# Changing a nanobody against a GIY-YIG nuclease family protein

The target, a GIY-YIG nuclease family protein from Bacteroidales (possibly one domain of it): MKKNCWVYILRNESGEITIGFSVDMDEKFTEISMRKEKLYYLRPFEEPFDGLAHKHLLDSLSKDTINLLVRRNREQTEIYKEVFRKMQ

The starting nanobody, numbered sequentially along its chain: QVQLVESGGGPVEAGGSLRLSCAASGRTSSIKLFAWFRQAPGKEREFLSVLLWAANLQSIADSVKGRFTMSRDPAKITVYLQMNGLKPEDTAVYYCAAVDSWDVRYRDRPERYDDWGQGTQVTVSS

All structures and effects on binding here are a model's predictions, presumably reasonable guesses, and none has been measured.

## Y106L

Y106L is predicted to loosen the binder's hold compared with the starting design. Tyr106, in CDR3, has no steady target contact, yet the leucine variant cannot be placed reliably on the target. The contacts do not explain this; perhaps the ring supports the loop. The starting design stays.

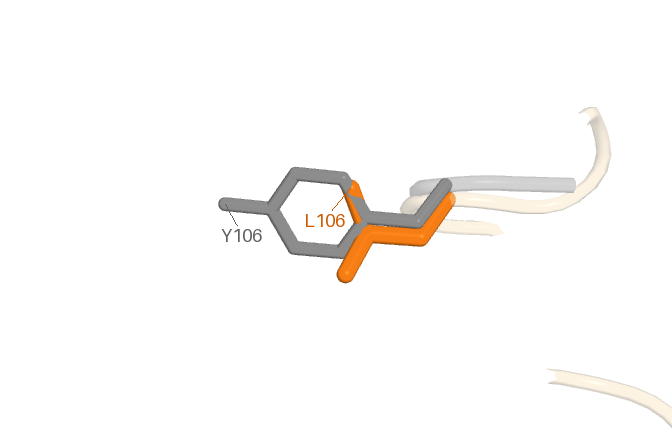
Y106L overlaid on the earlier pose, with the old side chain gray, the new one orange and no target residue (blue in these close-ups) near enough to draw. Here and below, any dashes link polar atoms that lie close in one sampled model; the text follows the consensus of the predictions, so the two can differ.

## V104T

The V104T variant is expected to keep about the same affinity. In CDR3, Val104 lies against target Phe49 and Ala53. Threonine keeps Phe49 and loses Ala53, while its hydroxyl allows a hydrogen bond to target Asp50. Binder Ala54 and Ala55 gain contact with target His56, and binder Leu52 leaves target Leu52. These shifts seem to cancel, and the change is not kept.

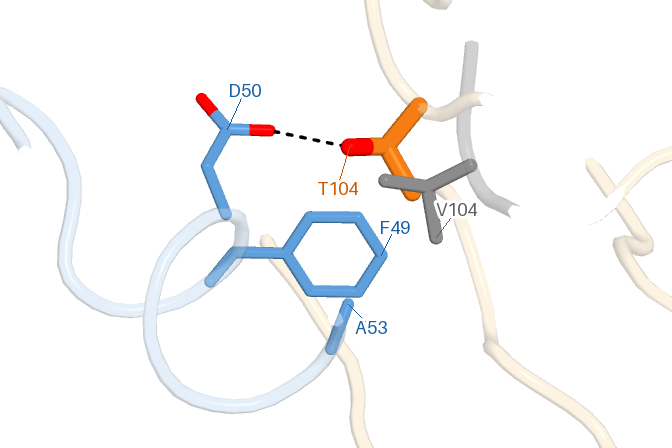
V104T with target Phe49, Asp50 and Ala53.

## V50W/S59W

V50W/S59W destabilizes the modelled complex. Val50 and Ser59 are small CDR2 residues that both touch target Phe49, and with tryptophans there no dependable pose emerges. Two large rings probably crowd the site, though their effects cannot be separated. The starting design remains.

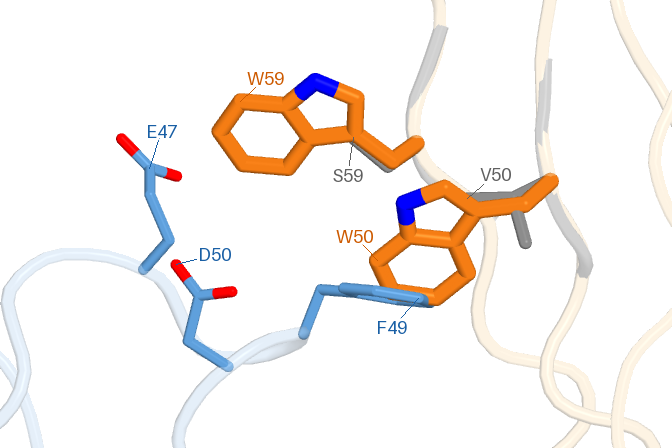
V50W/S59W overlaid on the earlier pose, near target Glu47, Phe49 and Asp50.

## L33F/S59P/V99L

L33F/S59P/V99L tightens the predicted hold and becomes the best design so far. In CDR1, Leu33 has no steady target contact, whereas Phe33 reaches target Phe49 and Ala53. Pro59 touches Phe49 as serine did, and position 99 in CDR3 stays off the interface. Binder Leu57 trades target Leu52 for Pro48, and binder Leu52 loses target Ala53. The added aromatic packing is a plausible cause, but no change is isolated.

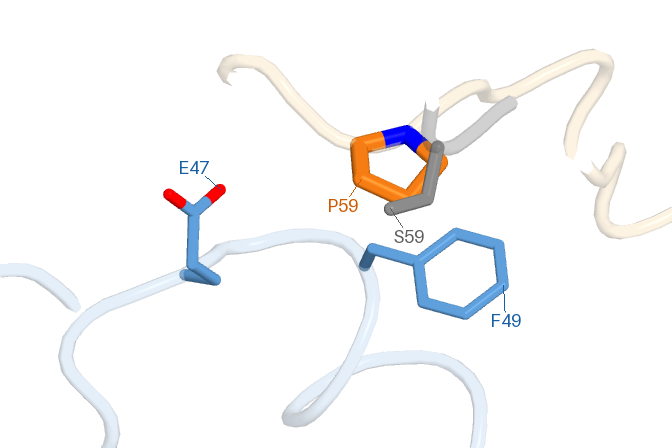
S59P with target Glu47 and Phe49.

## F33Y

The F33Y variant is predicted to lose much affinity against the best design so far. Tyrosine adds only a hydroxyl to the ring that meets target Phe49 and Ala53, yet the pose becomes uncertain. A polar tip may fit poorly in this nonpolar spot, especially without a hydrogen-bond partner. Phe33 stays.

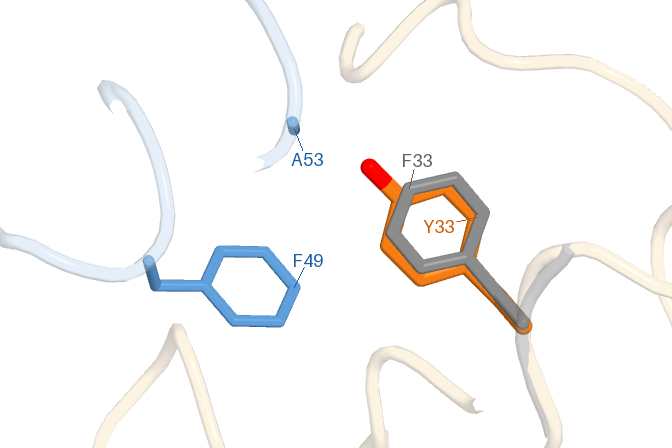
F33Y overlaid on the earlier pose, beside target Phe49 and Ala53.

## A54S/W102P

A54S/W102P strongly destabilizes the computed complex and is discarded. Ala54 in CDR2 touches target His56, and Trp102 in CDR3 covers target His56 and Leu57; the variant has no trustworthy pose. Proline removes a broad ring and constrains the backbone, which seems the likelier problem, though the more polar Ser54 may contribute.

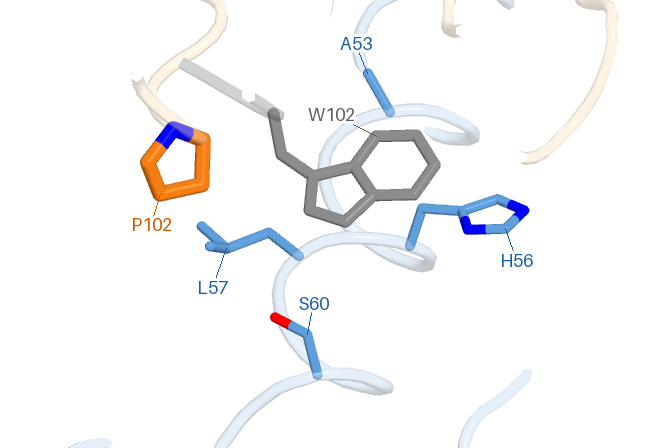
W102P with target Ala53, His56, Leu57 and Ser60.

## V50Y/P59L/R107T

V50Y/P59L/R107T leaves the predicted hold far looser and is dropped. Val50, Pro59 and CDR3's Arg107 all border target Phe49, and the model cannot settle on a pose once they are replaced. Tyrosine and leucine may overfill that space, while threonine lacks the reach and charge that let Arg107 pair with target Asp50 in the starting design.

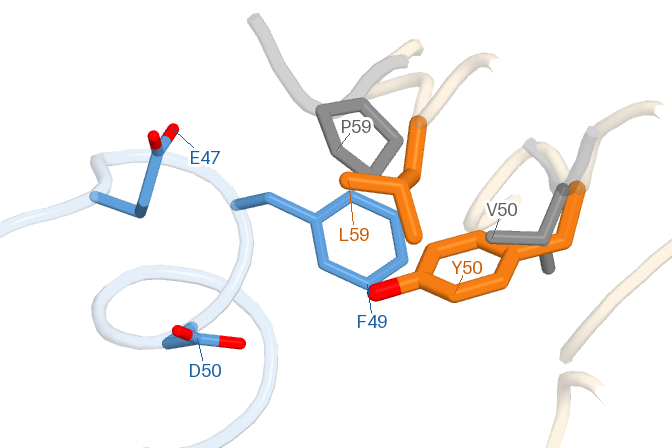
V50Y and P59L overlaid on the earlier pose, near target Glu47, Phe49 and Asp50.

## L51A/Q58R

The L51A/Q58R variant is expected to lose a great deal of affinity and is set aside. These CDR2 residues only graze target Phe49, so direct contacts hardly explain why the pose becomes unreliable. Leu51 may brace the loop from within, or Arg58's charge may be unwelcome.

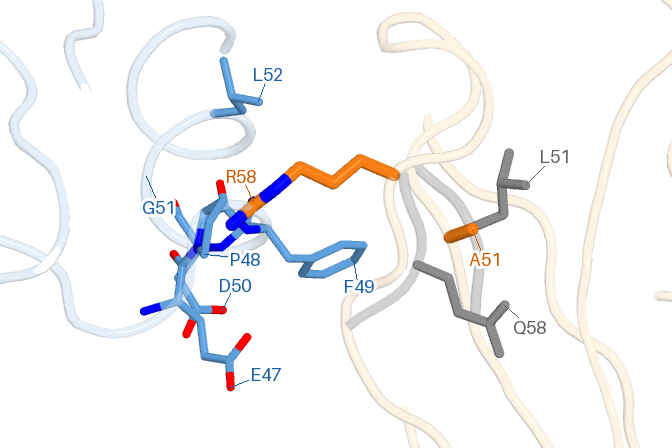
L51A/Q58R overlaid on the earlier pose, near target residues Glu47 through Leu52.

## V50I/A54L/L57M

V50I/A54L/L57M greatly destabilizes the modelled complex and is not kept. In CDR2, Val50 meets target Phe49, Ala54 meets His56, and Leu57 meets Pro48 and Phe49. The replacements are all hydrophobic, yet give no clear pose. Each is larger or longer, suggesting that this face has little room for all three at once.

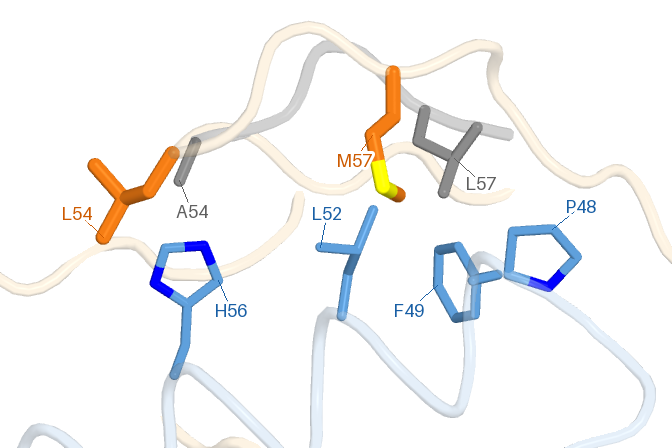
A54L and L57M overlaid on the earlier pose, near target Pro48, Phe49, Leu52 and His56.

## P59S/R112L

P59S/R112L tightens the computed hold and becomes the best design so far. The restored Ser59 touches target Phe49 as proline did, and binder Leu57 regains target Leu52. Position 112 in CDR3 has no steady target contact as either residue. Serine may let CDR2 relax, or leucine may help indirectly; this design cannot tell us which.

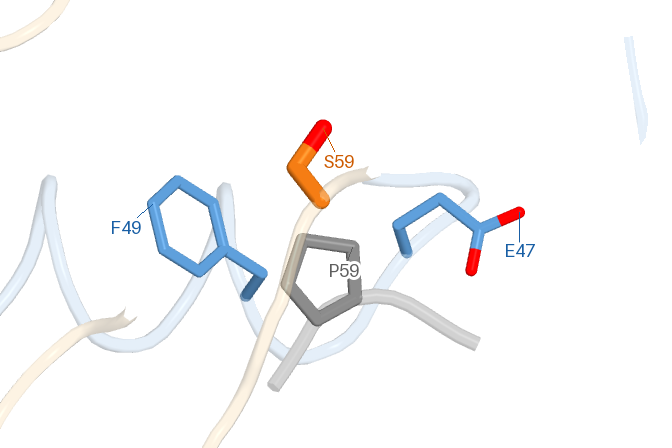
P59S with target Glu47 and Phe49.

## L57W

The L57W variant is predicted to lose much of its affinity. Binder Leu57 fits against target Pro48, Phe49 and Leu52, while tryptophan leaves the binding arrangement in doubt. Its wide, rigid ring is probably too large for a place that leucine already fills. Leucine stays.

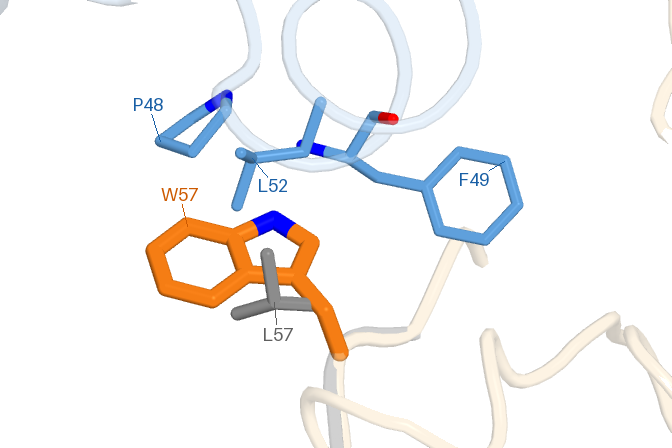
L57W overlaid on the earlier pose, beside target Pro48, Phe49 and Leu52.

## F33L/L52R

F33L/L52R sharply destabilizes the predicted complex and is discarded. Phe33 contacts target Phe49 and Ala53, and binder Leu52, in CDR2, contacts target Phe49 and Leu52. No convincing pose survives their replacement. The starting design docks with Leu33, so suspicion falls more on arginine's charge in a hydrophobic patch, though losing the ring may also cost something.

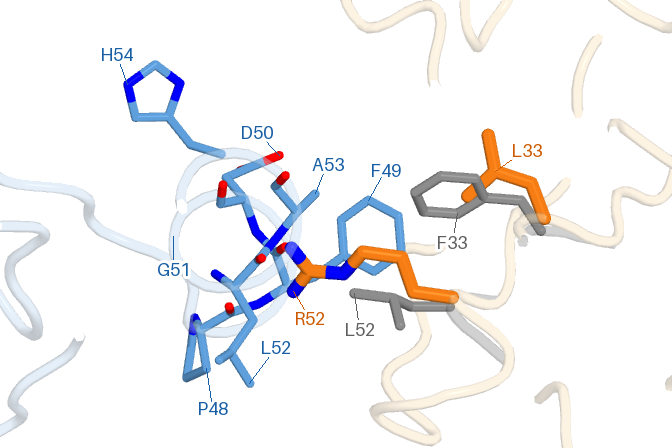
F33L/L52R overlaid on the earlier pose, near target residues Pro48 through His54.

## F33Y/L57I/D103H

F33Y/L57I/D103H makes the modelled hold far looser and is dropped. Tyr33 still meets target Phe49 and Ala53, and binder Ile57 keeps target Pro48, Phe49 and Leu52. In CDR3, His103 loses aspartate's faint contact with target Leu57, and Val104 leaves target Phe49. These small losses explain little, but F33Y alone was already costly: touching the same residues need not mean fitting equally well.

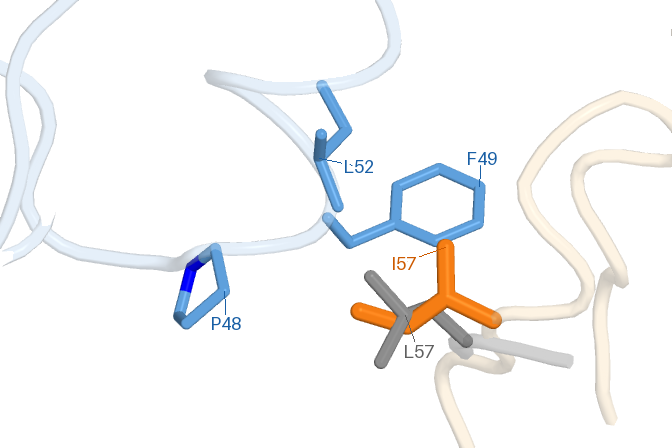
L57I with target Pro48, Phe49 and Leu52.

## F33Y/L57R/D103E

The F33Y/L57R/D103E variant is expected to lose affinity heavily and is not kept. It has no reliable pose. Besides the unfavorable Tyr33, it puts a charge where binder Leu57 meets nonpolar target Pro48, Phe49 and Leu52. Glu103 lengthens an acid that only brushes target Leu57, and its own effect is unknown.

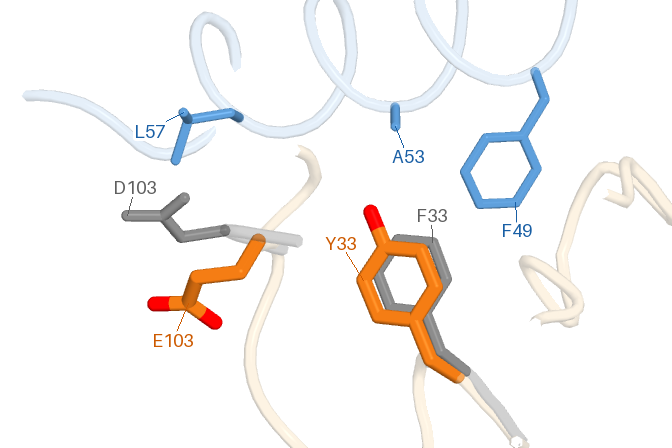
F33Y and D103E overlaid on the earlier pose, near target Phe49, Ala53 and Leu57.

## L52W

L52W severely destabilizes the computed complex, so leucine stays. Binder Leu52 rests against target Phe49 and Leu52, whereas the tryptophan variant cannot be docked with any certainty. The side chain remains hydrophobic, which points to bulk or shape as the difficulty.

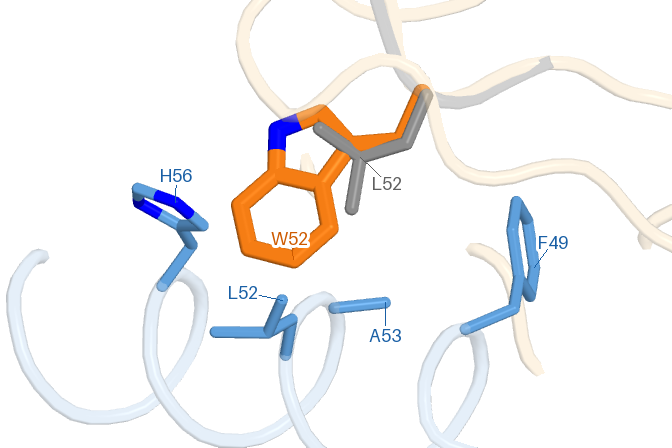
L52W overlaid on the earlier pose, beside target Phe49, Leu52, Ala53 and His56.

## L52P

L52P leaves the predicted hold much looser and is set aside. The pose is again unresolved. Proline probably falls short of target Phe49 and Leu52, and because it restricts the backbone and lacks an amide hydrogen, it may also distort CDR2.

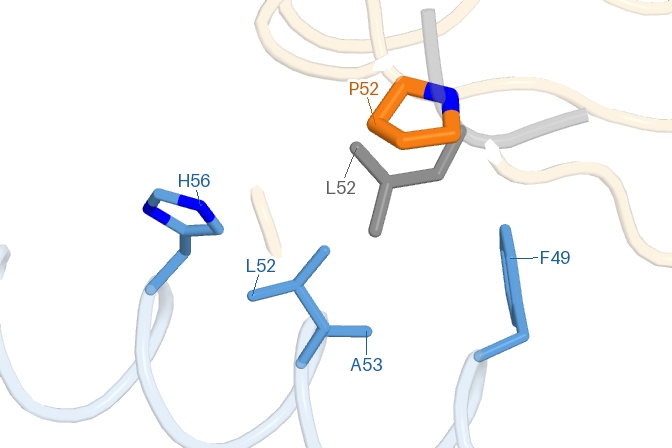
L52P with target Phe49, Leu52, Ala53 and His56.

## F34Y/D100R/D103N

The F34Y/D100R/D103N variant is predicted to lose affinity and is discarded. Positions 34 in CDR1 and 100 in CDR3 have no steady target contact before or after, and Asn103 gives up a marginal one with target Leu57. Binder Leu52 loses target Leu52, and binder Leu57 loses target Pro48. The changes may shift the loops and so loosen CDR2's packing indirectly.

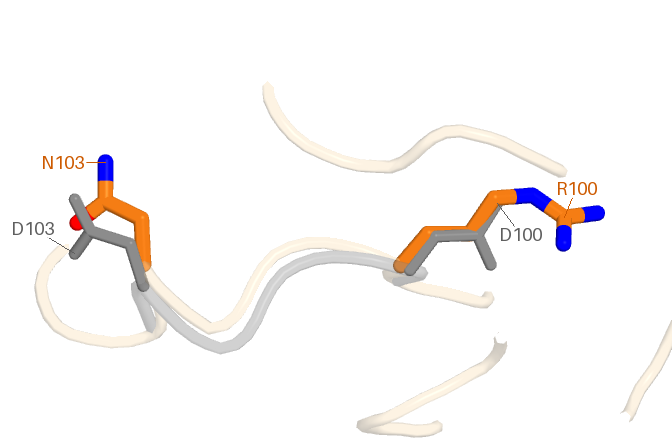
D100R and D103N with the old binder overlaid on the new pose and no target residue near enough to draw.

## L52M

L52M stabilizes the modelled complex and becomes the best design so far. Met52 keeps leucine's contacts with target Phe49 and Leu52 and adds Ala53. Binder Asp103 now rests against target Leu57, although binder Leu57 loses target Leu52. Slim and flexible, methionine can probably follow this nonpolar surface farther than leucine without tryptophan's bulk.

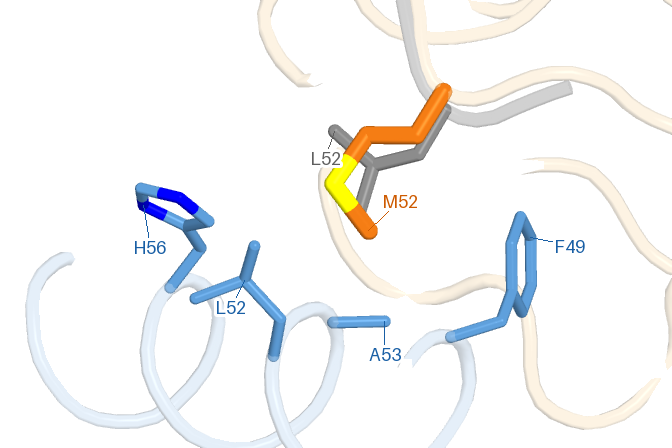
L52M with target Phe49, Leu52, Ala53 and His56.

## F33M

F33M makes the predicted hold far looser, so Phe33 stays. Methionine keeps the contact with target Phe49 but loses Ala53. A flat ring appears to span the two residues better than a flexible chain, so what suits binder position 52 does not carry over to position 33.

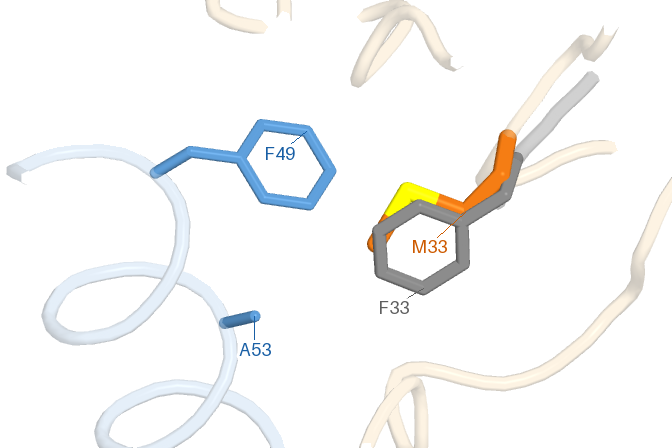
F33M with target Phe49 and Ala53.

## What this target wants from a binder

The best design overall carries L33F/V99L/R112L/L52M: QVQLVESGGGPVEAGGSLRLSCAASGRTSSIKFFAWFRQAPGKEREFLSVLMWAANLQSIADSVKGRFTMSRDPAKITVYLQMNGLKPEDTAVYYCAALDSWDVRYRDRPELYDDWGQGTQVTVSS

It is predicted to bind far better than the starting design, with moderate confidence in the interface.

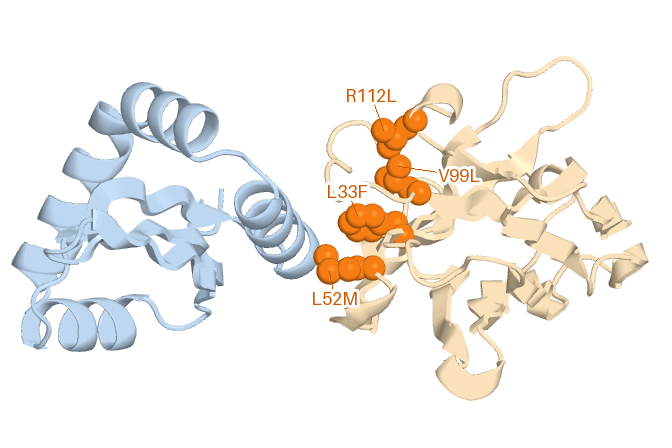
The whole final complex, with the target pale blue, the binder pale orange and side chains that differ from the start as orange spheres.

The predictions favor close, mostly nonpolar packing on a helical patch centered on target Phe49. Binder Phe33, Val50, Met52, Leu57, Ser59, Val104 and Arg107 all touch that ring, and Arg107 also forms a salt bridge with target Asp50. Toward the patch's other end, binder Trp102 covers target His56 and Leu57, with Asp103 also against target Leu57.

Single changes give the clearest guidance. Binder position 33 favors phenylalanine over tyrosine or methionine. Position 52 favors a flexible hydrophobic chain, methionine ahead of leucine and both far ahead of tryptophan or proline. Position 57 prefers leucine to tryptophan, position 104 accepts valine or threonine, and Tyr106 is worth keeping despite having no steady target contact.

Combined changes suggest, less firmly, keeping positions 50, 54 and 59 small and retaining Leu51, Trp102 and Arg107. Leu99 and Leu112 are carried along without evidence of a benefit of their own. Above all, the predictions favor avoiding extra bulk in CDR2, charges against the hydrophobic patch, and proline in place of a large contacting side chain.